Target, a HipA N-terminal subdomain 1 domain-containing protein: MRRRITVSKSGIALTQANGHSLEIPWKEHPRLIGVRQADAVIVLKNHLETRYPIGYLPLSMRQLERLLSTFSTDGRLRARLAGPEALSTVLAVLEPTEEELTDGSWTWSRRSR

Starting binder, an antibody Fv: VH: QVQLQESGPGLVKPSETLSLTCTVSGFSVSGAYWHWVRQAPGKGLEWLGVIFIDGDTDYNTPFTSRLTISVDTSKNQFSLKLSSVTAADTAVYYCAREELLAFAHWGQGTLVTVSS VL: EIVLTQSPDFQSVTPKEKVTITCRASQSLIKIFHWYQQKPDQSPKLLIKHISTLESGIPSRFSGSGSGTDFTLTINSLEAEDAATYYCQQAMGESDTFGQGTKLEIK

Co-folded model of the target and the binder:
Amino acid sequence: MRRRITVSKSGIALTQANGHSLEIPWKEHPRLIGVRQADAVIVLKNHLETRYPIGYLPLSMRQLERLLSTFSTDGRLRARLAGPEALSTVLAVLEPTEEELTDGSWTWSRRSR
Amino acid sequence: QVQLQESGPGLVKPSETLSLTCTVSGFSVSGAYWHWVRQAPGKGLEWLGVIFIDGDTDYNTPFTSRLTISVDTSKNQFSLKLSSVTAADTAVYYCAREELLAFAHWGQGTLVTVSS
Amino acid sequence: EIVLTQSPDFQSVTPKEKVTITCRASQSLIKIFHWYQQKPDQSPKLLIKHISTLESGIPSRFSGSGSGTDFTLTINSLEAEDAATYYCQQAMGESDTFGQGTKLEIK
Repeated sequence: MRRRITVSKSGIALTQANGHSLEIPWKEHPRLIGVRQADAVIVLKNHLETRYPIGYLPLSMRQLERLLSTFSTDGRLRARLAGPEALSTVLAVLEPTEEELTDGSWTWSRRSR
Repeated sequence: QVQLQESGPGLVKPSETLSLTCTVSGFSVSGAYWHWVRQAPGKGLEWLGVIFIDGDTDYNTPFTSRLTISVDTSKNQFSLKLSSVTAADTAVYYCAREELLAFAHWGQGTLVTVSS
Repeated sequence: EIVLTQSPDFQSVTPKEKVTITCRASQSLIKIFHWYQQKPDQSPKLLIKHISTLESGIPSRFSGSGSGTDFTLTINSLEAEDAATYYCQQAMGESDTFGQGTKLEIK
């Protein structure tokens, strides 16, 4: 079984090669807040936290951060995930512009004071 | 080849409901996201709303109380109803199909005049 | 609401010149940004999707660029048939939004 990411109208699932998965509904408003002990730390509503090992992610931390922030807040883009434009929608969210690649804004850095 | 054709009354009285139908040929109405866009004479394009495959709709904010978009799969059509019209609703109305997040296919447009 | 502001509103241009039209967004955008051409008494026609991808059948003299809030449509070596109104469009946030349009005429 391969590492997998599933993005749907209702939520996101991160699946490890052994079949274990982390599933988060968009209604939980997931946000990537950092890394602890090689885990990506995702905060949910009511300050609940969940973790996922970064070594199992099929995408970069910047991609994960954009994917979570975009689909947790944009209901119009989520609606597009329930039909034939789903892949195009995800790719448009994940693909940096030429200017983002050139100016360095397509890099992850932990938010700190 | 995908073709879209708007139809409906060209004249509507103030306070009444404007009702238009887009007939789709060469493609199943169940297979895409469908939009309505209008253009007042001499003015720019104004997006009205969209209907998605699962029947959810999303309407431009000024129209949320007056606009209804629906699909009739048996006729391969989708429709617009705009209630309580005024002269400000006089425009050419276009239907459009979303493809790769853009409007690649448009109807020819139909002028609707709200008489005053 | 995301507002798209085009510049200029109107431009009179000599054939074979390079033309640049800009579109500025009130908020930063991702690649869900497109350009359309509309000739008098015709439906809009998709030119460029996703900032820079040319739609099939559109001449290579058209190109698009930009990111964040600033986007540009370029016509290299203008042809007489390019006389039209051009609209930018975005599909993020609360609604799809068009710019107000830029009308090009040929001198």

The site lay mostly along two target helices and the loops beside them. Asp74 led into the helix carrying Arg76, Leu77 and Arg80, and a loop through Gly83, Pro84 and Glu85 ran on to the helix carrying Thr89, Ala92 and Val93.

Binder residues take the prefix H: or L: for the heavy or light chain, and target residues have none. Numbering is sequential along each chain, not by an antibody scheme. Each mutant was built on, and compared with, the best design so far, called the reference. All structures and binding effects were computed, and none was measured.

## Mutant 1: H:Val50→Glu

H:Val50, in CDR-H2, had no steady contact with the target. With glutamate there, predicted binding improved, and this mutant became the reference.

H:Glu50 formed salt bridges with both Arg76 and Arg80. Nearby, H:Phe52 settled against Gly83 and Pro84, while H:Tyr33 lost its hydrogen bonds to the target backbone. Pairing a carboxylate with these positive side chains probably outweighed that loss.

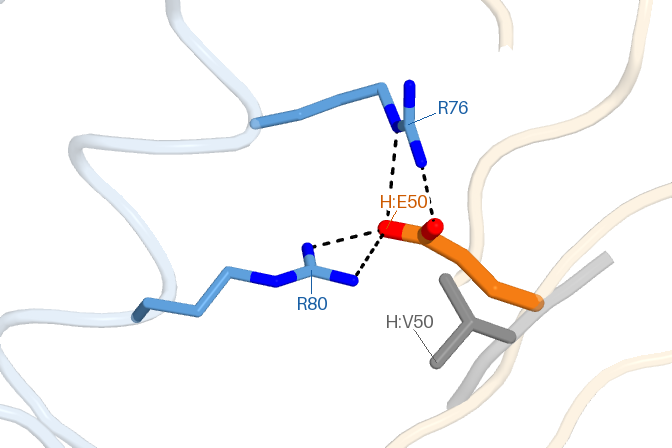
H:Val50→Glu, with the old side chain in gray, the new one in orange, and target residues Arg76 and Arg80 in blue. Here and below, any dashes link polar atoms that lie close in one sampled model; a bond that most other predictions lack is treated as absent in the text.

## Mutant 2: H:Leu100→Trp

In CDR-H3, H:Leu100 hydrogen-bonded to Glu85 through its backbone. With tryptophan, the modelled binder held the target less firmly, so leucine stayed.

The indole lay against Glu85, Ser88, Thr89 and Ala92 and hydrogen-bonded to Thr89. However, the backbone bond to Glu85 disappeared, and H:Phe52 left Gly83 and Pro84. The large ring may have won its contacts by disturbing the fit around it.

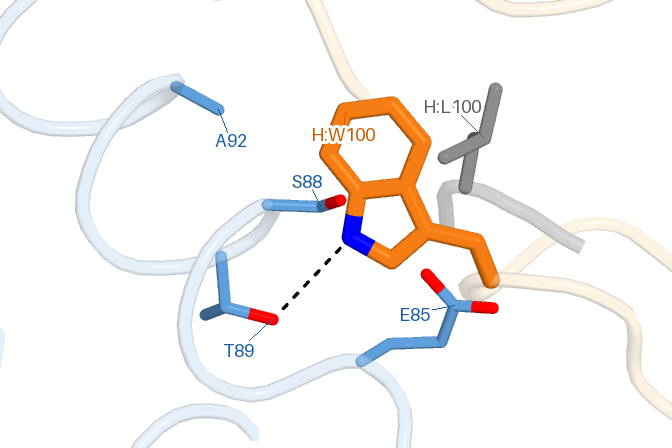
H:Leu100→Trp beside Glu85, Ser88, Thr89 and Ala92.

## Mutant 3: L:Gly93→Asn

The backbone of L:Gly93, in CDR-L3, made a hydrogen bond to Asp74. Introducing asparagine was predicted to improve binding, and the edit was carried forward.

L:Asn93 made the same bond and nothing new, so the contacts did not explain the gain. One possibility is that replacing flexible glycine steadied the loop.

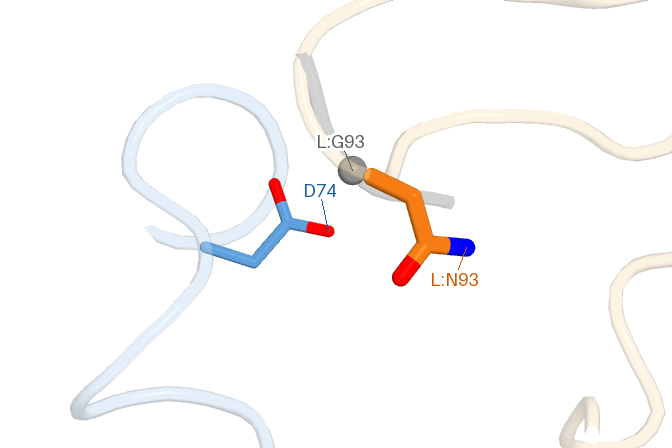
L:Gly93→Asn next to Asp74.

## Mutant 4: H:Glu50→Val/L:Ile32→Phe/L:Asn93→Gly

H:Glu50 paired with Arg76 and Arg80, L:Ile32 in CDR-L1 touched Leu77, and the L:Asn93 backbone bonded to Asp74. With all three edits, computed binding held about steady, and the reference was unchanged.

Valine gave up the salt bridges, phenylalanine reached Ala92 and Val93 as well as Leu77, and the glycine backbone bonded to both Asp74 and Arg76. Gains and losses may have cancelled, but this mutant alone could not separate them.

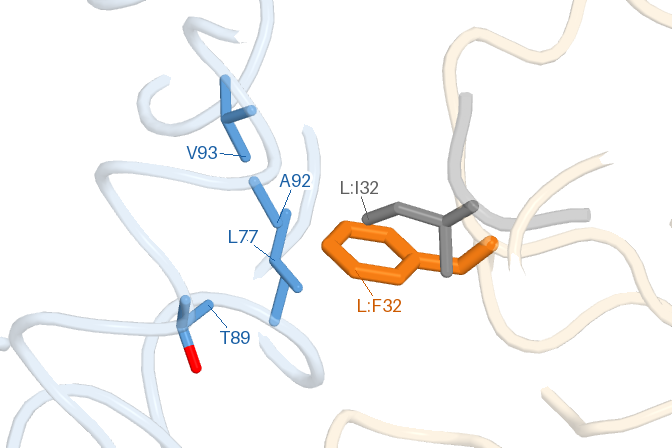
The L:Ile32→Phe edit among Leu77, Thr89, Ala92 and Val93.

## Mutant 5: H:Glu50→Val

This time H:Glu50, the partner of Arg76 and Arg80, was changed alone. With valine, the binder was predicted to hold the target far less firmly, and glutamate stayed.

The complex could not be modelled with confidence, so no new contacts could be read from it. Losing the salt bridges was the likely cause. The contrast with mutant 4 suggested that L:Phe32, L:Gly93 or both had cushioned the loss there.

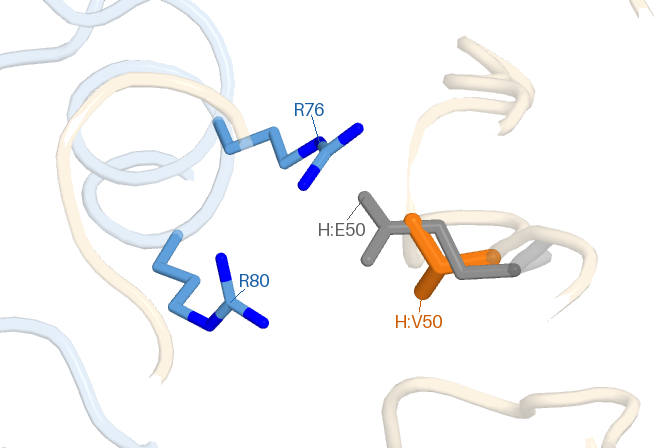
H:Glu50→Val, shown with Arg76 and Arg80.

## Mutant 6: L:Met92→Tyr

L:Met92, in CDR-L3, nestled against Arg76, Leu77 and Arg80. Putting tyrosine in its place weakened predicted binding sharply, and the edit was dropped.

Tyrosine lost those contacts and only grazed Asp74. Gains elsewhere, including a salt bridge from H:Asp58 to Arg76, did not compensate. Flexible methionine could probably follow a contour that a rigid ring could not.

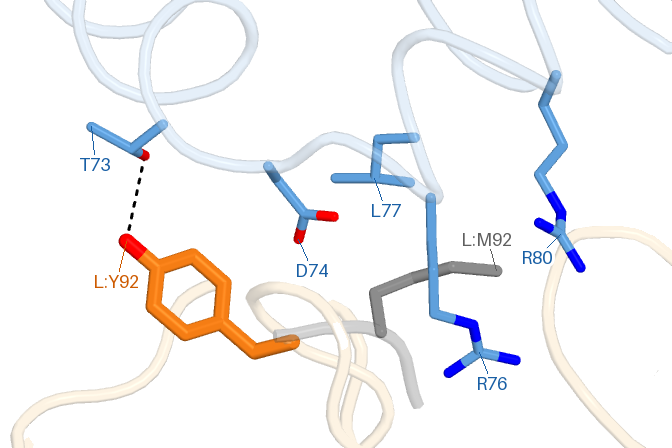
L:Met92→Tyr near Asp74, Arg76, Leu77 and Arg80.

## Mutant 7: L:Ile32→Phe

L:Ile32 touched only Leu77. With phenylalanine as the sole edit, modelled binding improved, making this the new reference.

The ring spanned Leu77, Ala92 and Val93, and fuller cover of this hydrophobic patch probably explained the gain. Other contacts shifted too: H:Leu100 met Ser88 and took over Thr89 from H:Leu101, while Arg76 gained a salt bridge to H:Asp58 and lost touch with L:Met92.

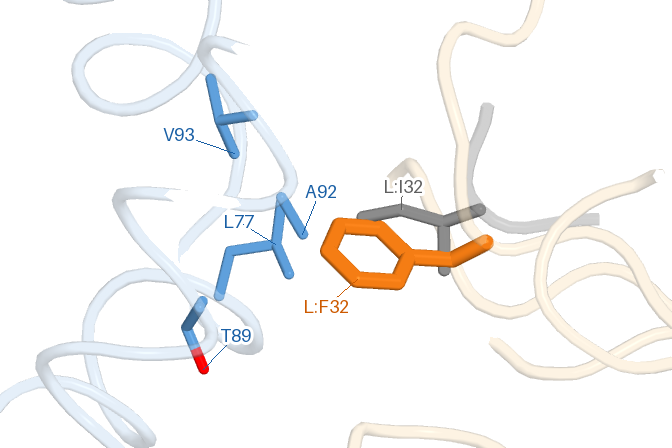
L:Ile32→Phe with Leu77, Thr89, Ala92 and Val93.

## Mutant 8: H:Asp58→Thr/L:Asn93→Lys/L:Glu94→Asp

H:Asp58, in CDR-H2, formed a salt bridge with Arg76, and the L:Asn93 backbone bonded to Asp74. L:Glu94 bonded to the Gly75 backbone while resting against the similarly charged Asp74. With these edits, the binder held the target more firmly in the prediction, and all three entered the reference.

H:Thr58 still lay against Arg76, and L:Lys93 kept the backbone bond. L:Asp94 remained near the charge of Asp74, but now bonded to that residue through its own backbone and also reached the backbone of Arg76. H:Glu50 and L:Asp96 both closed in on Arg76. A snugger fit around this arginine may have helped, though no single edit could be credited.

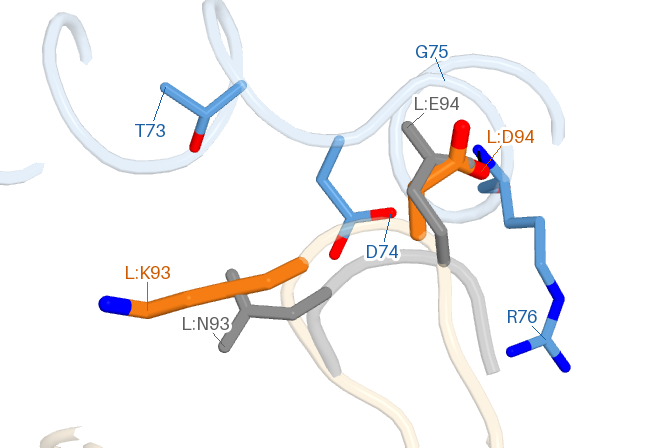
L:Asn93→Lys/L:Glu94→Asp beside Thr73, Asp74, Gly75 and Arg76.

## Mutant 9: H:Glu98→Asp

H:Glu98, in CDR-H3, made a salt bridge to Arg80 and sat near the negative Glu85. Introducing aspartate was predicted to weaken binding, so glutamate was retained.

Aspartate kept both the bridge and the unfavorable neighbor, leaving no clear explanation in its own contacts. Being one carbon shorter, it may have met Arg80 with poorer geometry.

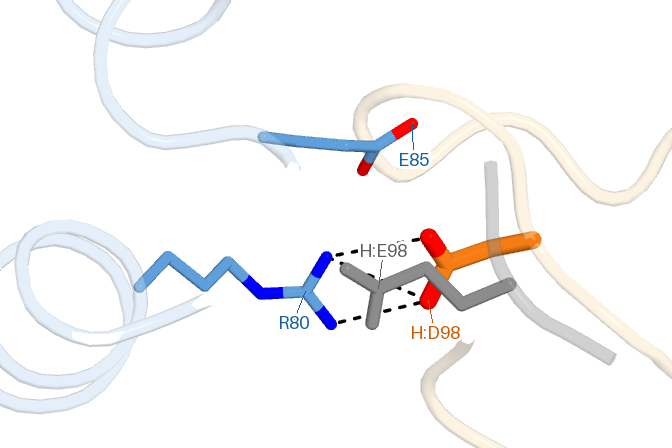
H:Glu98→Asp with Arg80 and Glu85.

## Mutant 10: H:Glu50→Val

In the updated reference, H:Glu50 lay against Arg76 and still bridged both arginines. With valine, computed binding fell steeply, and the reference stood.

Valine merely brushed Arg80, and L:Asp94 lost its backbone bond to Asp74. The missing salt bridges were again the likely cause. L:Phe32 was present here, so that ring was no guarantee of the tolerance seen in mutant 4.

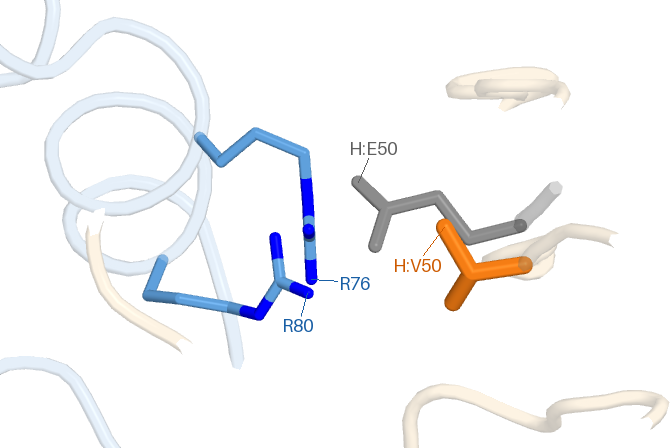
H:Glu50→Val near Arg76 and Arg80.

## Mutant 11: H:His35→Glu

H:His35, in CDR-H1, made only glancing contact with Arg76 and Arg80. With glutamate, the modelled binder gripped the target less firmly, and histidine stayed.

The new acid remained at the fringe of both arginines and bridged neither. It may have paid the cost of burying a charge without gaining a partner, in a region already served by H:Glu50 and H:Glu98.

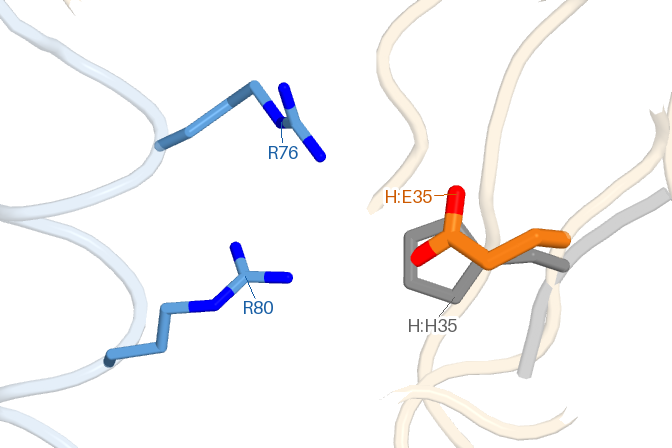
H:His35→Glu, shown with Arg76 and Arg80.

## Mutant 12: L:Phe32→Ile

L:Phe32 covered Leu77, Ala92 and Val93. Returning to isoleucine weakened predicted binding, so phenylalanine was kept.

Isoleucine reached only Leu77, and H:Leu100 no longer packed against Glu85, Ser88 or Thr89. This mirrored mutant 7 and suggested that the ring both covered the hydrophobic patch and helped position CDR-H3.

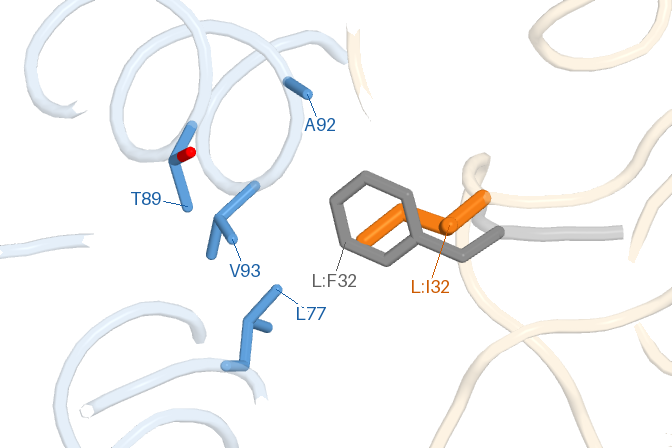
L:Phe32→Ile among Leu77, Thr89, Ala92 and Val93.

## Mutant 13: H:Tyr33→Gln

H:Tyr33, in CDR-H1, rested against Arg80. With glutamine, modelled binding weakened, and the edit was set aside.

Glutamine only skimmed Arg80 and Glu85. H:Phe52 moved from Gly83 and Pro84 to Ala79 and Arg80, and H:Asp54 gained a salt bridge to Lys9. The broad aromatic face of tyrosine probably supported the arginine better than a flexible amide could.

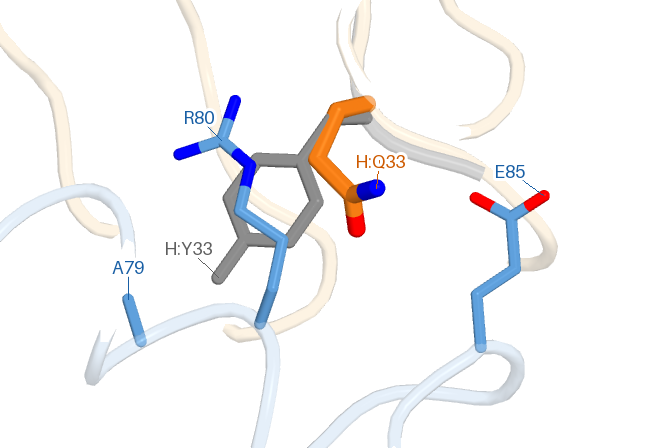
H:Tyr33→Gln beside Ala79, Arg80 and Glu85.

## Mutant 14: L:Ser95→Glu

L:Ser95, in CDR-L3, hydrogen-bonded to Arg76 through its backbone. With glutamate, the binder was predicted to hold the target less firmly, and serine remained.

The glutamate hardly touched Arg76, and the backbone bond was gone. Arg76 also lost its packing with L:Asp96 and the framework residue H:Trp47, along with its bond to L:Asp94. Another acid between two aspartates may have distorted the loop through repulsion.

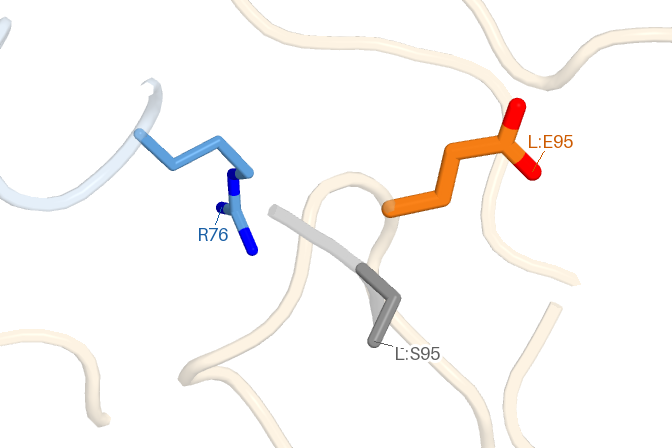
L:Ser95→Glu next to Arg76.

## Mutant 15: L:Asp96→Gly

L:Asp96, also in CDR-L3, lay against Arg76 and formed a salt bridge with it. Introducing glycine lowered computed binding, so the aspartate stayed.

Glycine made little contact with Arg76, and L:Asp94 lost its hydrogen bonds to Asp74 and Arg76. Removing the charge pair was the simplest explanation, perhaps compounded by a looser loop.

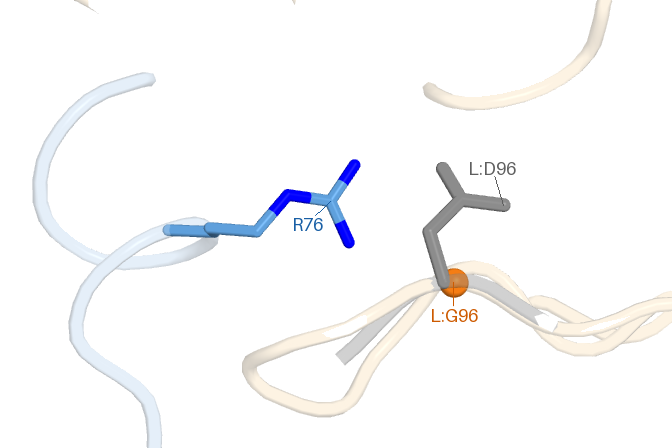
L:Asp96→Gly, shown with Arg76.

## Mutant 16: H:Thr58→Asn

H:Thr58 sat against Arg76. With asparagine, predicted binding weakened, and the reference kept threonine.

Asparagine scarcely met the arginine, which also lost contact with H:Trp47 and its hydrogen bonds to L:Asp94 and L:Ser95. Compact, branched threonine may have been better at holding Arg76 where these partners could reach it.

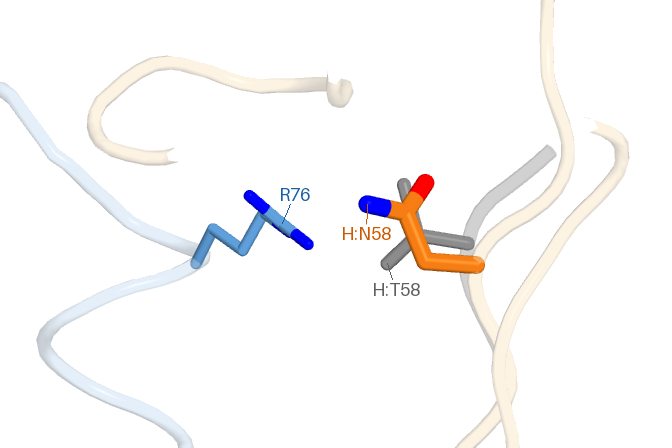
H:Thr58→Asn beside Arg76.

## Mutant 17: H:Asp56→Phe

H:Asp56, in CDR-H2, only brushed Ala79. With phenylalanine, the modelled binder held the target about as firmly, and the edit was not adopted.

The ring packed against Arg76 and Ala79, but L:Asp94 lost its hydrogen bonds to Asp74 and Arg76. Better packing in one place may have been offset by poorer bonding in another.

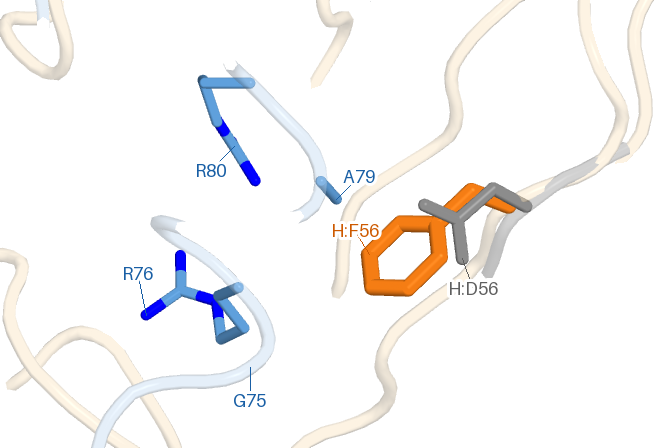
H:Asp56→Phe with Gly75, Arg76, Ala79 and Arg80.

## What this target wants from a binder

The best design overall was mutant 8: VH: QVQLQESGPGLVKPSETLSLTCTVSGFSVSGAYWHWVRQAPGKGLEWLGEIFIDGDTTYNTPFTSRLTISVDTSKNQFSLKLSSVTAADTAVYYCAREELLAFAHWGQGTLVTVSS VL: EIVLTQSPDFQSVTPKEKVTITCRASQSLIKFFHWYQQKPDQSPKLLIKHISTLESGIPSRFSGSGSGTDFTLTINSLEAEDAATYYCQQAMKDSDTFGQGTKLEIK

It differed from the start by H:Val50→Glu/H:Asp58→Thr/L:Ile32→Phe/L:Gly93→Lys/L:Glu94→Asp. Its predicted binding was far better than that of the starting design, and its interface was modelled with confidence.

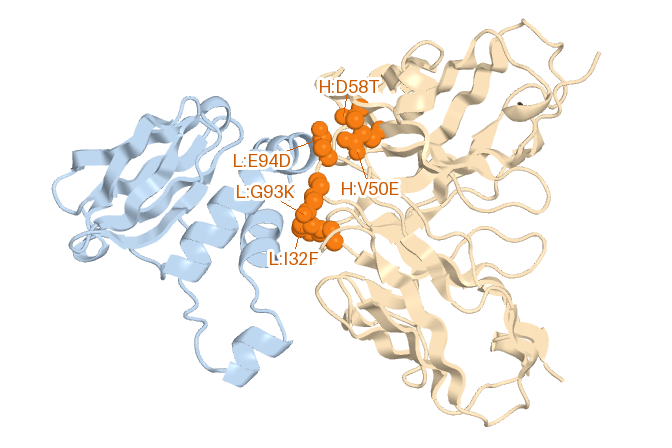
The final complex, with the target in pale blue, the binder in pale orange, and side chains that differ from the start as orange spheres.

Above all, the predictions favored a binder built around Arg76 and Arg80. These called for acids within direct reach: H:Glu50 for both, L:Asp96 for Arg76, and H:Glu98, in preference to the shorter aspartate, for Arg80. Close packing complemented the charges, with aromatic H:Tyr33 against Arg80, compact H:Thr58 against Arg76, and flexible L:Met92 preferred to tyrosine.

The predictions also favored an aromatic ring, L:Phe32, across Leu77, Ala92 and Val93, and the moderately sized H:Leu100 beside Glu85, Ser88 and Thr89. In CDR-L3, they favored hydrogen bonds involving the backbone between L:Lys93, L:Asp94 and L:Ser95 on one side and Asp74 and Arg76 on the other, although the lysine and aspartate were only introduced as part of a group.

The changes to avoid, as modelled, were removing the acids H:Glu50 or L:Asp96, adding acids that found no salt bridge in place of H:His35 or L:Ser95, and putting bulky rings in place of L:Met92 or H:Leu100. New contacts alone did not ensure better predicted binding, as H:Trp100 and H:Phe56 showed, so each edit is best judged together with what its neighbors lose.